The target was tRNA pseudouridine synthase A from Bacillota.

Target sequence: MNRIKALVEYEGTRYSGFQRQPRGLTIEGELEAAICKLTGERVKVLAAGRTDAGVHALGQVIAFDTESPIPPERFAPALNSVLPSDIRVLKSEKAKEGFHPRYQARAKAYRYLIYRQEEGRTFYRNLAYYYPQPLDLPAMAKAARYMEGTHDFMAFCASGSGVRNYVRTVFEVSINEKPPFLQIDVCGDGFLYNMVRIMVGTLLEVGRKRLAPEEVEQILLSRDRQRAGPTVPACGLYLKRVFY

Starting nanobody, numbered sequentially along its chain: EVQLQASGGGLVQAGGSLRLSCAASGRTFDAYVSAWFRQAPGKEREFVTAITWFTGRTSYTDSVKGRFTISRDNAKNTVYLEMNSLKPEDTAVYYCATEERFNPRRFGSVSFWAYWGQGTQVTVSS

Here is the predicted structure of the unmutated complex.
Amino acid sequence: MNRIKALVEYEGTRYSGFQRQPRGLTIEGELEAAICKLTGERVKVLAAGRTDAGVHALGQVIAFDTESPIPPERFAPALNSVLPSDIRVLKSEKAKEGFHPRYQARAKAYRYLIYRQEEGRTFYRNLAYYYPQPLDLPAMAKAARYMEGTHDFMAFCASGSGVRNYVRTVFEVSINEKPPFLQIDVCGDGFLYNMVRIMVGTLLEVGRKRLAPEEVEQILLSRDRQRAGPTVPACGLYLKRVFY
Amino acid sequence: EVQLQASGGGLVQAGGSLRLSCAASGRTFDAYVSAWFRQAPGKEREFVTAITWFTGRTSYTDSVKGRFTISRDNAKNTVYLEMNSLKPEDTAVYYCATEERFNPRRFGSVSFWAYWGQGTQVTVSS
């Protein structure tokens, strides 16, 4: 029995999220089906993060156990031969015994991609959030500094999460112009339900001058979701990297 | 118990270069941030630079910007300080530190840092 660790990218557009559901197409379901087709086994795929419907990944980490004689490094090309074109295994290797991609993750990084011009928006409609309106980027950078650190992030948590502890550590929020895109990268030790998307929505409210940057601190202290910005669309969000 | 071992100090002429290392050992190590401090004779220990473990974002005290570079090798659990264009005022014992909390506003405070190395002497002659 070998535990295989794999790095996976996917476009989430067609999928009802990562986690297998009673109905609907899911990333987990396609991965488990591909492994079954390849090895004859019904495995459970473990993942570092369970991305919501429409959310993409550049660097999801998964693990599964197999009795197959396929060398660990050969799982990536083998799985790619049977996976849909919007899911791809970038590499695979033998994991240390007991490796768990979620429980042993020390940090995760997300990217939110915003498309800033009218020309070409059709092609990015599923890959970025179209937002062409003027933005005060220096104000947004200042607001981002208030989001960094260890805080109670209840104001940035969507309802229905069921968590008991809202304290998280955000190591960096960066805002980079790369025309025609604006990139917002967020790295933290863990994230609450829709947290990154709410953080980005709040930064956009600052950028369009509906919130002063300093108000972000008051929003955090309030623990009131209604004071934070809207949840931005899933199509702009990418799980970028998981740290071990 | 986390233990930090700083090394790489020595005597160097002004304009020269040194590379310091700080290796962490002991039980499981869950630091979020690492730093270098220095203490010149007759002076208090002062902040030099820090690096975030996961993103690699750095900060530097003004007197070393452009001359010193902090880096880390997560696989070796080691932090480095590359010091170039050294000046006599850089003469000090250099200490590495790590912390499991993350508060950038507190990086300059000696009391913020939970774990310290023994220090390594850097002497810059004119």

All structures and binding changes described here are a model's predictions, and none was measured.

## Mutant 1: positions 53 and 100

W53->V/E100->N changed a CDR2 and a CDR3 residue, neither in steady contact with the target. For binding, the pair was predicted to be beneficial, and this mutant became the incumbent, the running best on which further edits were made. Neither V53 nor N100 made steady contact either, so the interface did not explain the gain.

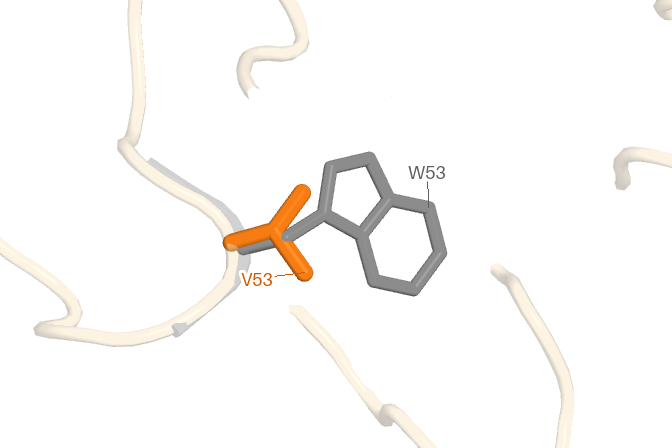
Binder edit W53->V, with no target residue near enough to draw; close-ups show old side chains in gray, new ones in orange and target residues in blue. Each close-up shows one of several predicted models, with close polar atoms joined by dashes; the text follows the consensus of the predictions, so the two can differ.

## Mutant 2: positions 32 and 104

Y32->R/P104->I replaced a CDR1 tyrosine resting against target T169 and F171, and a CDR3 proline with no lasting contact. The variant was predicted to bind better and became the incumbent. R32 still lay against F171, hydrogen-bonded to T169 and formed a salt bridge with target D189, while I104 only grazed target E148. Arginine's long stem and charged tip plausibly suited an aromatic ring beside an acid, though neither edit was tested alone.

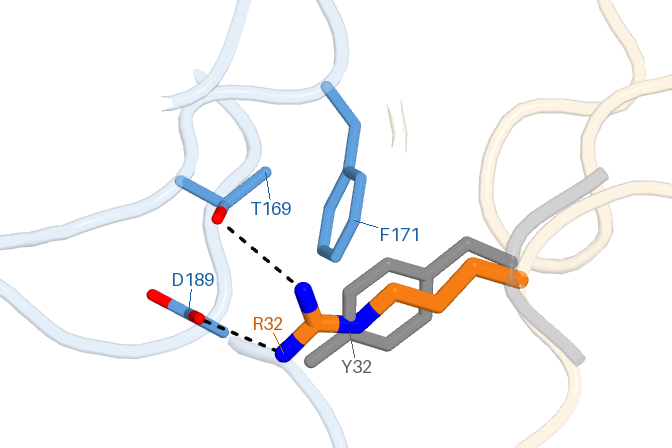
Binder edit Y32->R with target T169, F171 and D189.

## Mutant 3: positions 28 and 105

T28->L/R105->G altered CDR1 and CDR3 residues that had no stable hold on the target. The edits seemed to leave predicted affinity intact, and the incumbent stayed. The new residues also lacked steady contacts. A hydrogen bond appeared between the backbone of binder F102 and target T150, with no evident benefit.

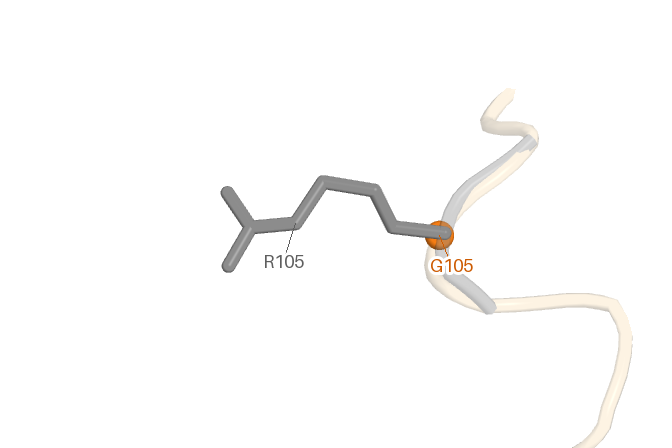
Binder edit R105->G, with no target residue close enough to show.

## Mutant 4: positions 29, 54 and 102

F29->T/F54->W/F102->W exchanged three phenylalanines. In CDR1, F29 brushed target R106; in CDR2, F54 nestled against target R106, A107, F171 and F243; in CDR3, F102 leaned on target T169 and F171. For binding, the combination was predicted to be very harmful and was discarded. The model could not place this mutant reliably, so new contacts were unknown. Tryptophan may have been too bulky at one or both positions flanking target F171.

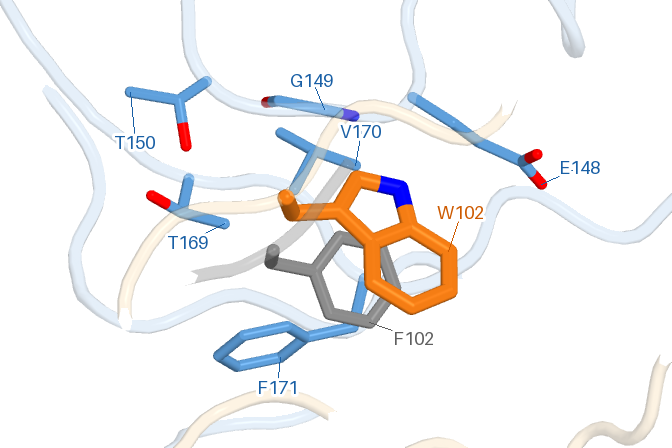
Binder edit F102->W with target residues including G149, T169 and F171.

## Mutant 5: positions 57 and 102

R57->D/F102->L reversed a charge in CDR2 and removed the ring lying on target T169 and F171. R57 had formed a salt bridge with target E148 and rested on E172, despite the like charge of target R145 nearby. The variant was predicted to bind far worse than the incumbent. No dependable complex emerged. Aspartate would probably be repelled by the glutamates, and leucine lacks a flat aromatic face.

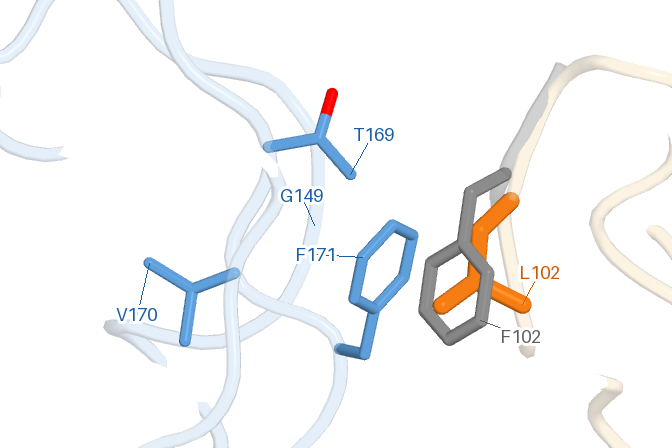
Binder edit F102->L, laid onto the earlier design's pose, with target G149, T169, V170 and F171.

## Mutant 6: positions 29 and 31

F29->Y/A31->K changed CDR1 beside target R106, which F29 touched lightly and A31 hydrogen-bonded through its backbone. The edits seemed to diminish predicted affinity and were dropped. Y29 lay against R106, bonded to it through its own backbone and hydrogen-bonded to the backbone of target Q104. K31, however, lost the backbone bond and only skimmed R106. A positive lysine beside that arginine may have outweighed the added contacts.

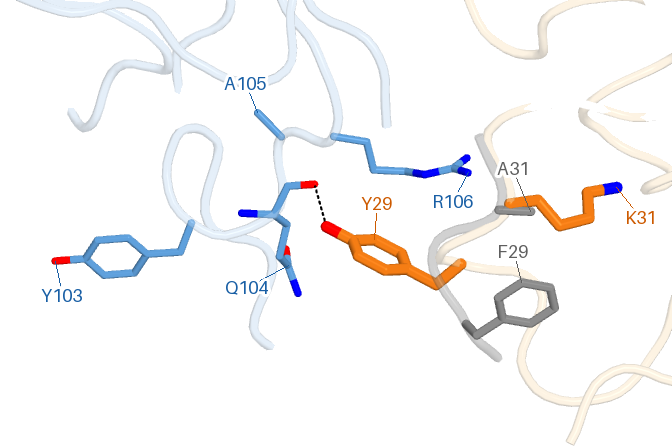
Binder edits F29->Y/A31->K with target Y103, Q104, A105 and R106.

## Mutant 7: positions 30 and 54

D30->F/F54->W removed a CDR1 salt bridge to target R106 and enlarged the ring seated among target R106, A107, F171 and F243. For binding, this was predicted to be severely harmful, and the incumbent stood. The mutant had no trustworthy placement. Sharing W54 with mutant 4 pointed toward crowding, although the lost charge pair could also have mattered.

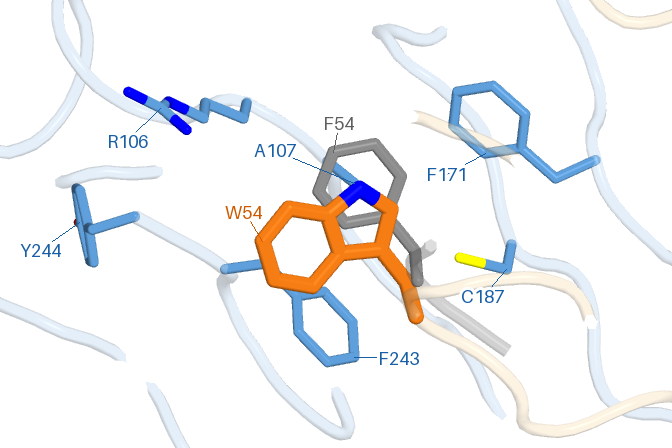
Binder edit F54->W with target residues including R106, A107, F171 and F243.

## Mutant 8: positions 31, 99 and 113

A31->V/E99->S/W113->Y enlarged the alanine whose backbone bonded to target R106 and changed two CDR3 residues without steady target contacts. The variant was predicted to bind better and took over as the incumbent. V31 kept the backbone bond, while S99 and Y113 made no lasting contact. Elsewhere, binder F29 settled against target Q104 and R106, and binder R57 gained a hydrogen bond to the backbone of target F171. The edits may have helped indirectly by adjusting the loops, but none could be credited individually.

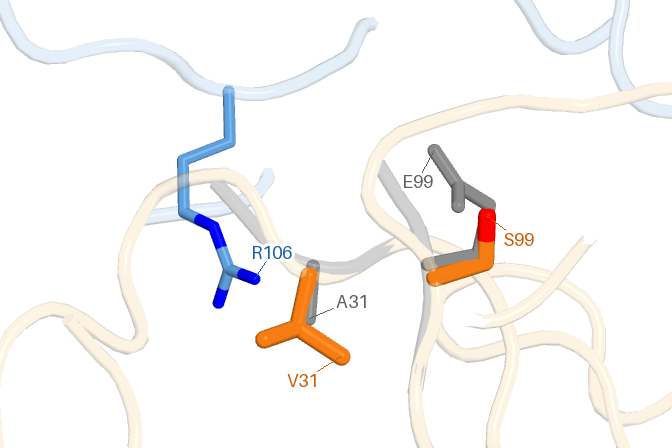
Binder edits A31->V/E99->S with target R106.

## Mutant 9: positions 57 and 102

R57->D/F102->M replaced an arginine now paired with target E148 and E172 and bonded to the F171 backbone, along with the ring covering target G149, T169 and F171. The edits seemed to diminish predicted affinity sharply and were not kept. The binding arrangement was left uncertain. As in mutant 5, an acid facing acids was a likely cause, inseparable from the loss of the ring.

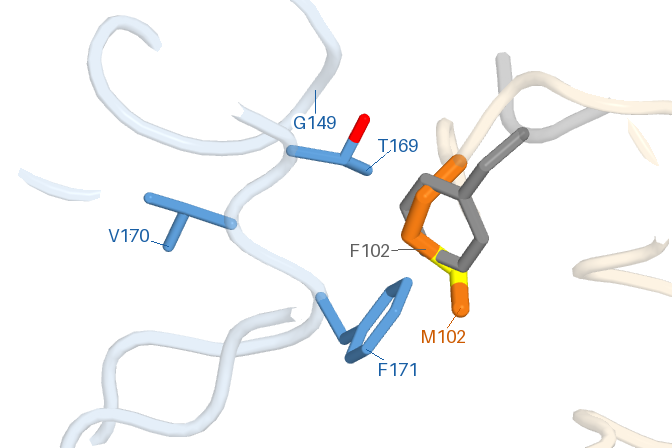
Binder edit F102->M with target G149, T169, V170 and F171.

## Mutant 10: positions 29 and 104

F29->S/I104->P shrank the side chain lying on target Q104 and R106 and restored proline where the binder's isoleucine grazed target E148. For binding, the pair was predicted to be harmful, so the incumbent remained. S29 kept the backbone bond to R106 but lost the packing, and P104 lightly touched target E148 and G149. Binder V31 and R57 lost their hydrogen bonds to target R106 and F171, respectively, and binder R32 lost its salt bridge to target D189. Either edit may have loosened the wider interface.

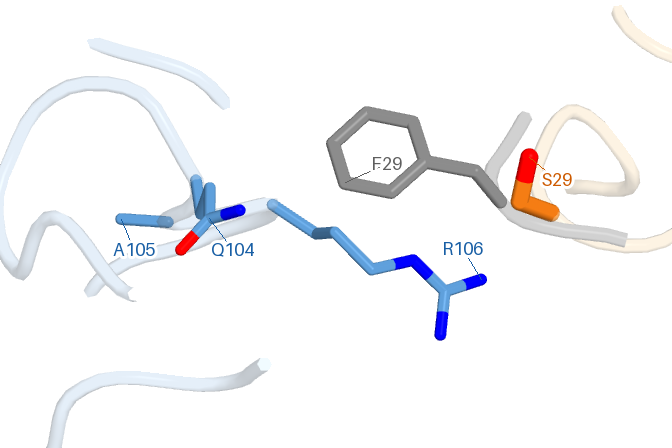
Binder edit F29->S with target Q104, A105 and R106.

## Mutant 11: positions 54 and 57

F54->L/R57->P changed the CDR2 ring held by target R106, A107, F171 and F243 and the arginine paired with target E148 and E172. The variant was predicted to bind much worse and was set aside. It could not be docked convincingly. Leucine might underfill the ring's site, while proline offers no charge and could distort the loop.

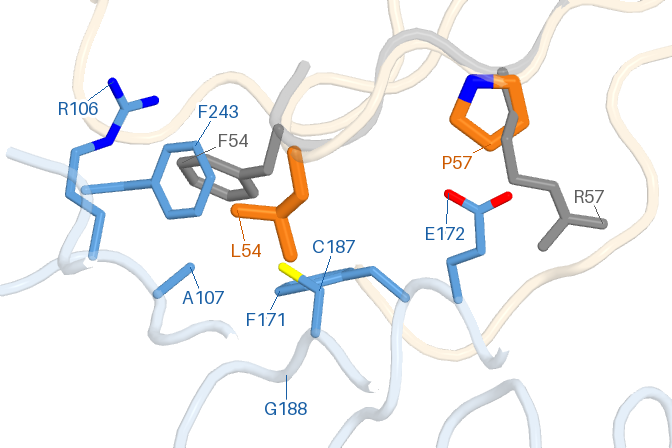
Binder edits F54->L/R57->P, laid onto the earlier design's pose, with target residues including R106, F171, E172 and F243.

## Mutant 12: positions 29, 54 and 102

F29->L/F54->I/F102->W altered the ring on target Q104 and R106 and both rings touching target F171. The edits seemed to diminish predicted affinity greatly, leaving the incumbent in place. No reliable arrangement was found. All three replacements were hydrophobic, suggesting that shape mattered as well as greasiness at one or more of these sites.

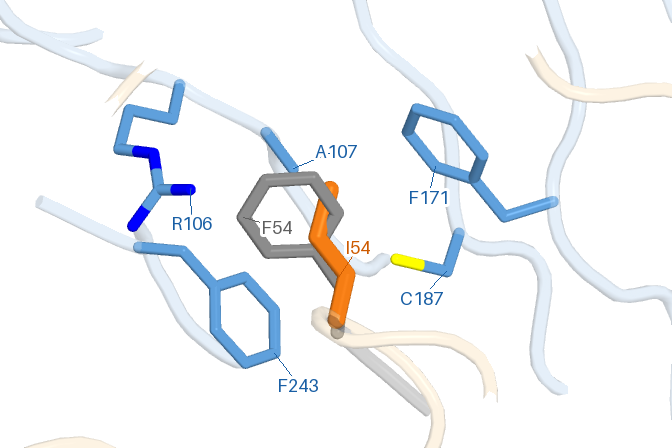
Binder edit F54->I, laid onto the earlier design's pose, with target R106, A107, F171, C187 and F243.

## Mutant 13: positions 31, 54 and 104

V31->I/F54->Y/I104->M lengthened the residue backbone-bonded to target R106, added a hydroxyl to the ring against target F171 and F243, and swapped the residue skimming target E148. For binding, the set was predicted to be highly harmful and was rejected. Its position on the target was unresolved. The hydroxyl may have lacked room or a bonding partner, though the other edits could have contributed.

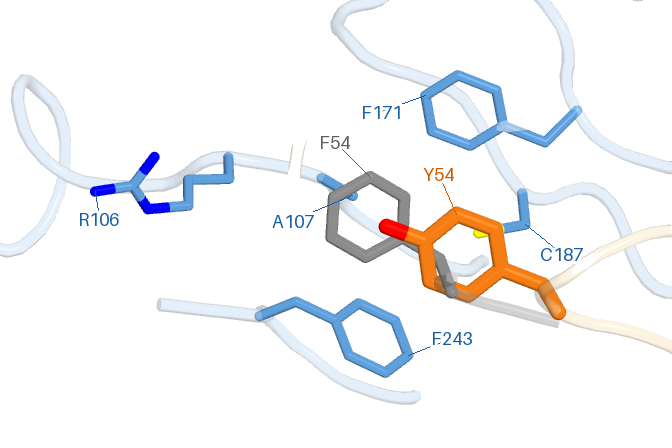
Binder edit F54->Y with target R106, A107, F171, C187 and F243.

## Mutant 14: positions 29 and 102

F29->Y/F102->Y added hydroxyls to the ring on target Q104 and R106 and the ring on target G149, T169 and F171. The variant was predicted to bind far worse, and the incumbent held. Y29 made the same contacts as in mutant 6. Y102 stayed on T169 and F171, left G149 and hydrogen-bonded to the F171 backbone, while binder R57 lost its own bond to that backbone and its packing on target E172. Y102 may have displaced the arginine, but Y29, present in both weaker mutants, also remained suspect.

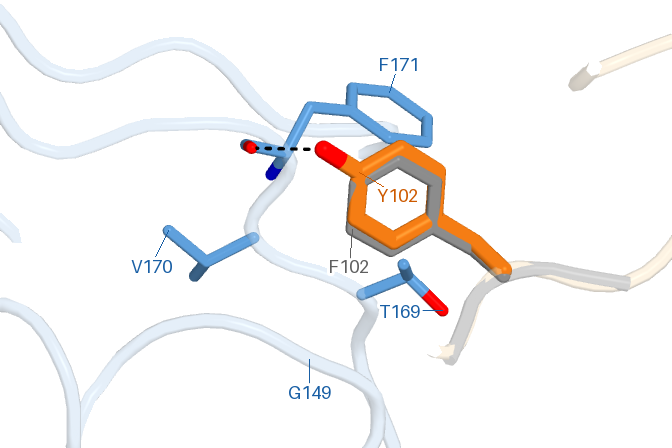
Binder edit F102->Y with target G149, T169, V170 and F171.

## Mutant 15: positions 54 and 55

F54->Y/T55->V changed the ring against target R106, A107, F171 and F243, and its CDR2 neighbor, which hydrogen-bonded to target E172 and touched C187. The edits seemed to diminish predicted affinity steeply and were not carried forward. The modelled complex was too uncertain to read. Valine resembles threonine in shape but lacks its hydroxyl, so a lost bond may have compounded a poorly fitting tyrosine.

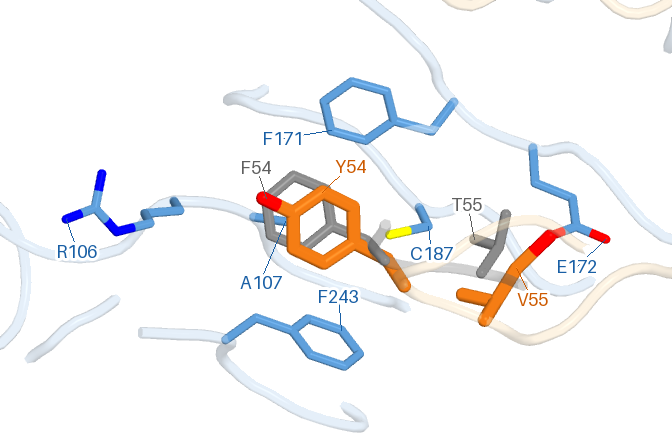
Binder edits F54->Y/T55->V with target residues including F171, E172, C187 and F243.

## Mutant 16: positions 32 and 57

R32->P/R57->Y replaced the arginine engaging target T169, F171 and D189 and the one engaging target E148, F171 and E172. For binding, this was predicted to be very harmful, and the incumbent was retained. No credible placement resulted. Neither replacement could form a salt bridge, which probably left the target's acids without partners.

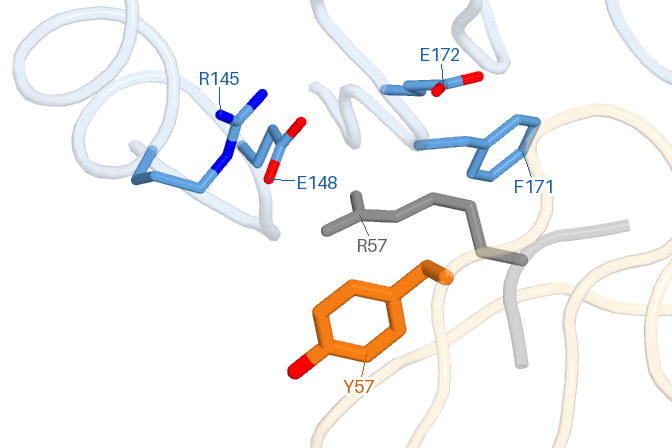
Binder edit R57->Y with target R145, E148, F171 and E172.

## The best design and what the target favored

Mutant 8 was the best overall, carrying A31->V/Y32->R/W53->V/E99->S/E100->N/P104->I/W113->Y. It was predicted to bind far better than the starting nanobody, with moderate confidence in its modelled interface.

Final sequence: EVQLQASGGGLVQAGGSLRLSCAASGRTFDVRVSAWFRQAPGKEREFVTAITVFTGRTSYTDSVKGRFTISRDNAKNTVYLEMNSLKPEDTAVYYCATSNRFNIRRFGSVSFYAYWGQGTQVTVSS

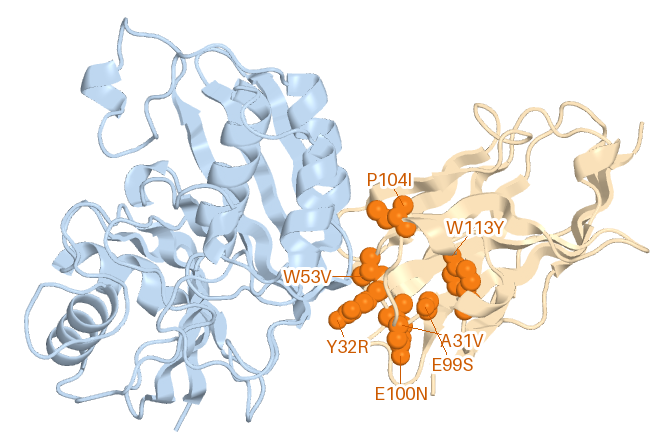
The final complex, with the target in pale blue, the binder in pale orange and side chains that differ from the start as orange spheres.

The predictions favored phenylalanines at binder positions 54 and 102, flanking F171 on a target strand. Around them, they favored R32 facing target D189, R57 facing target E148 and E172, and the hydroxyl of T55 bonding to E172. Beside target R106, the preferred CDR1 had F29 for packing and a small, uncharged residue at 31 that preserved the backbone bond.

The changes to avoid were resizing or adding hydroxyls to those phenylalanines, removing the arginines' positive charge, and perhaps placing lysine at 31 or removing the acid at 30. Because edits always came in groups, these preferences remained inferences. Extra hydrogen bonds did not guarantee better predicted binding, and every improvement left F54, T55, R57 and F102 in place while including edits at positions with little or no target contact.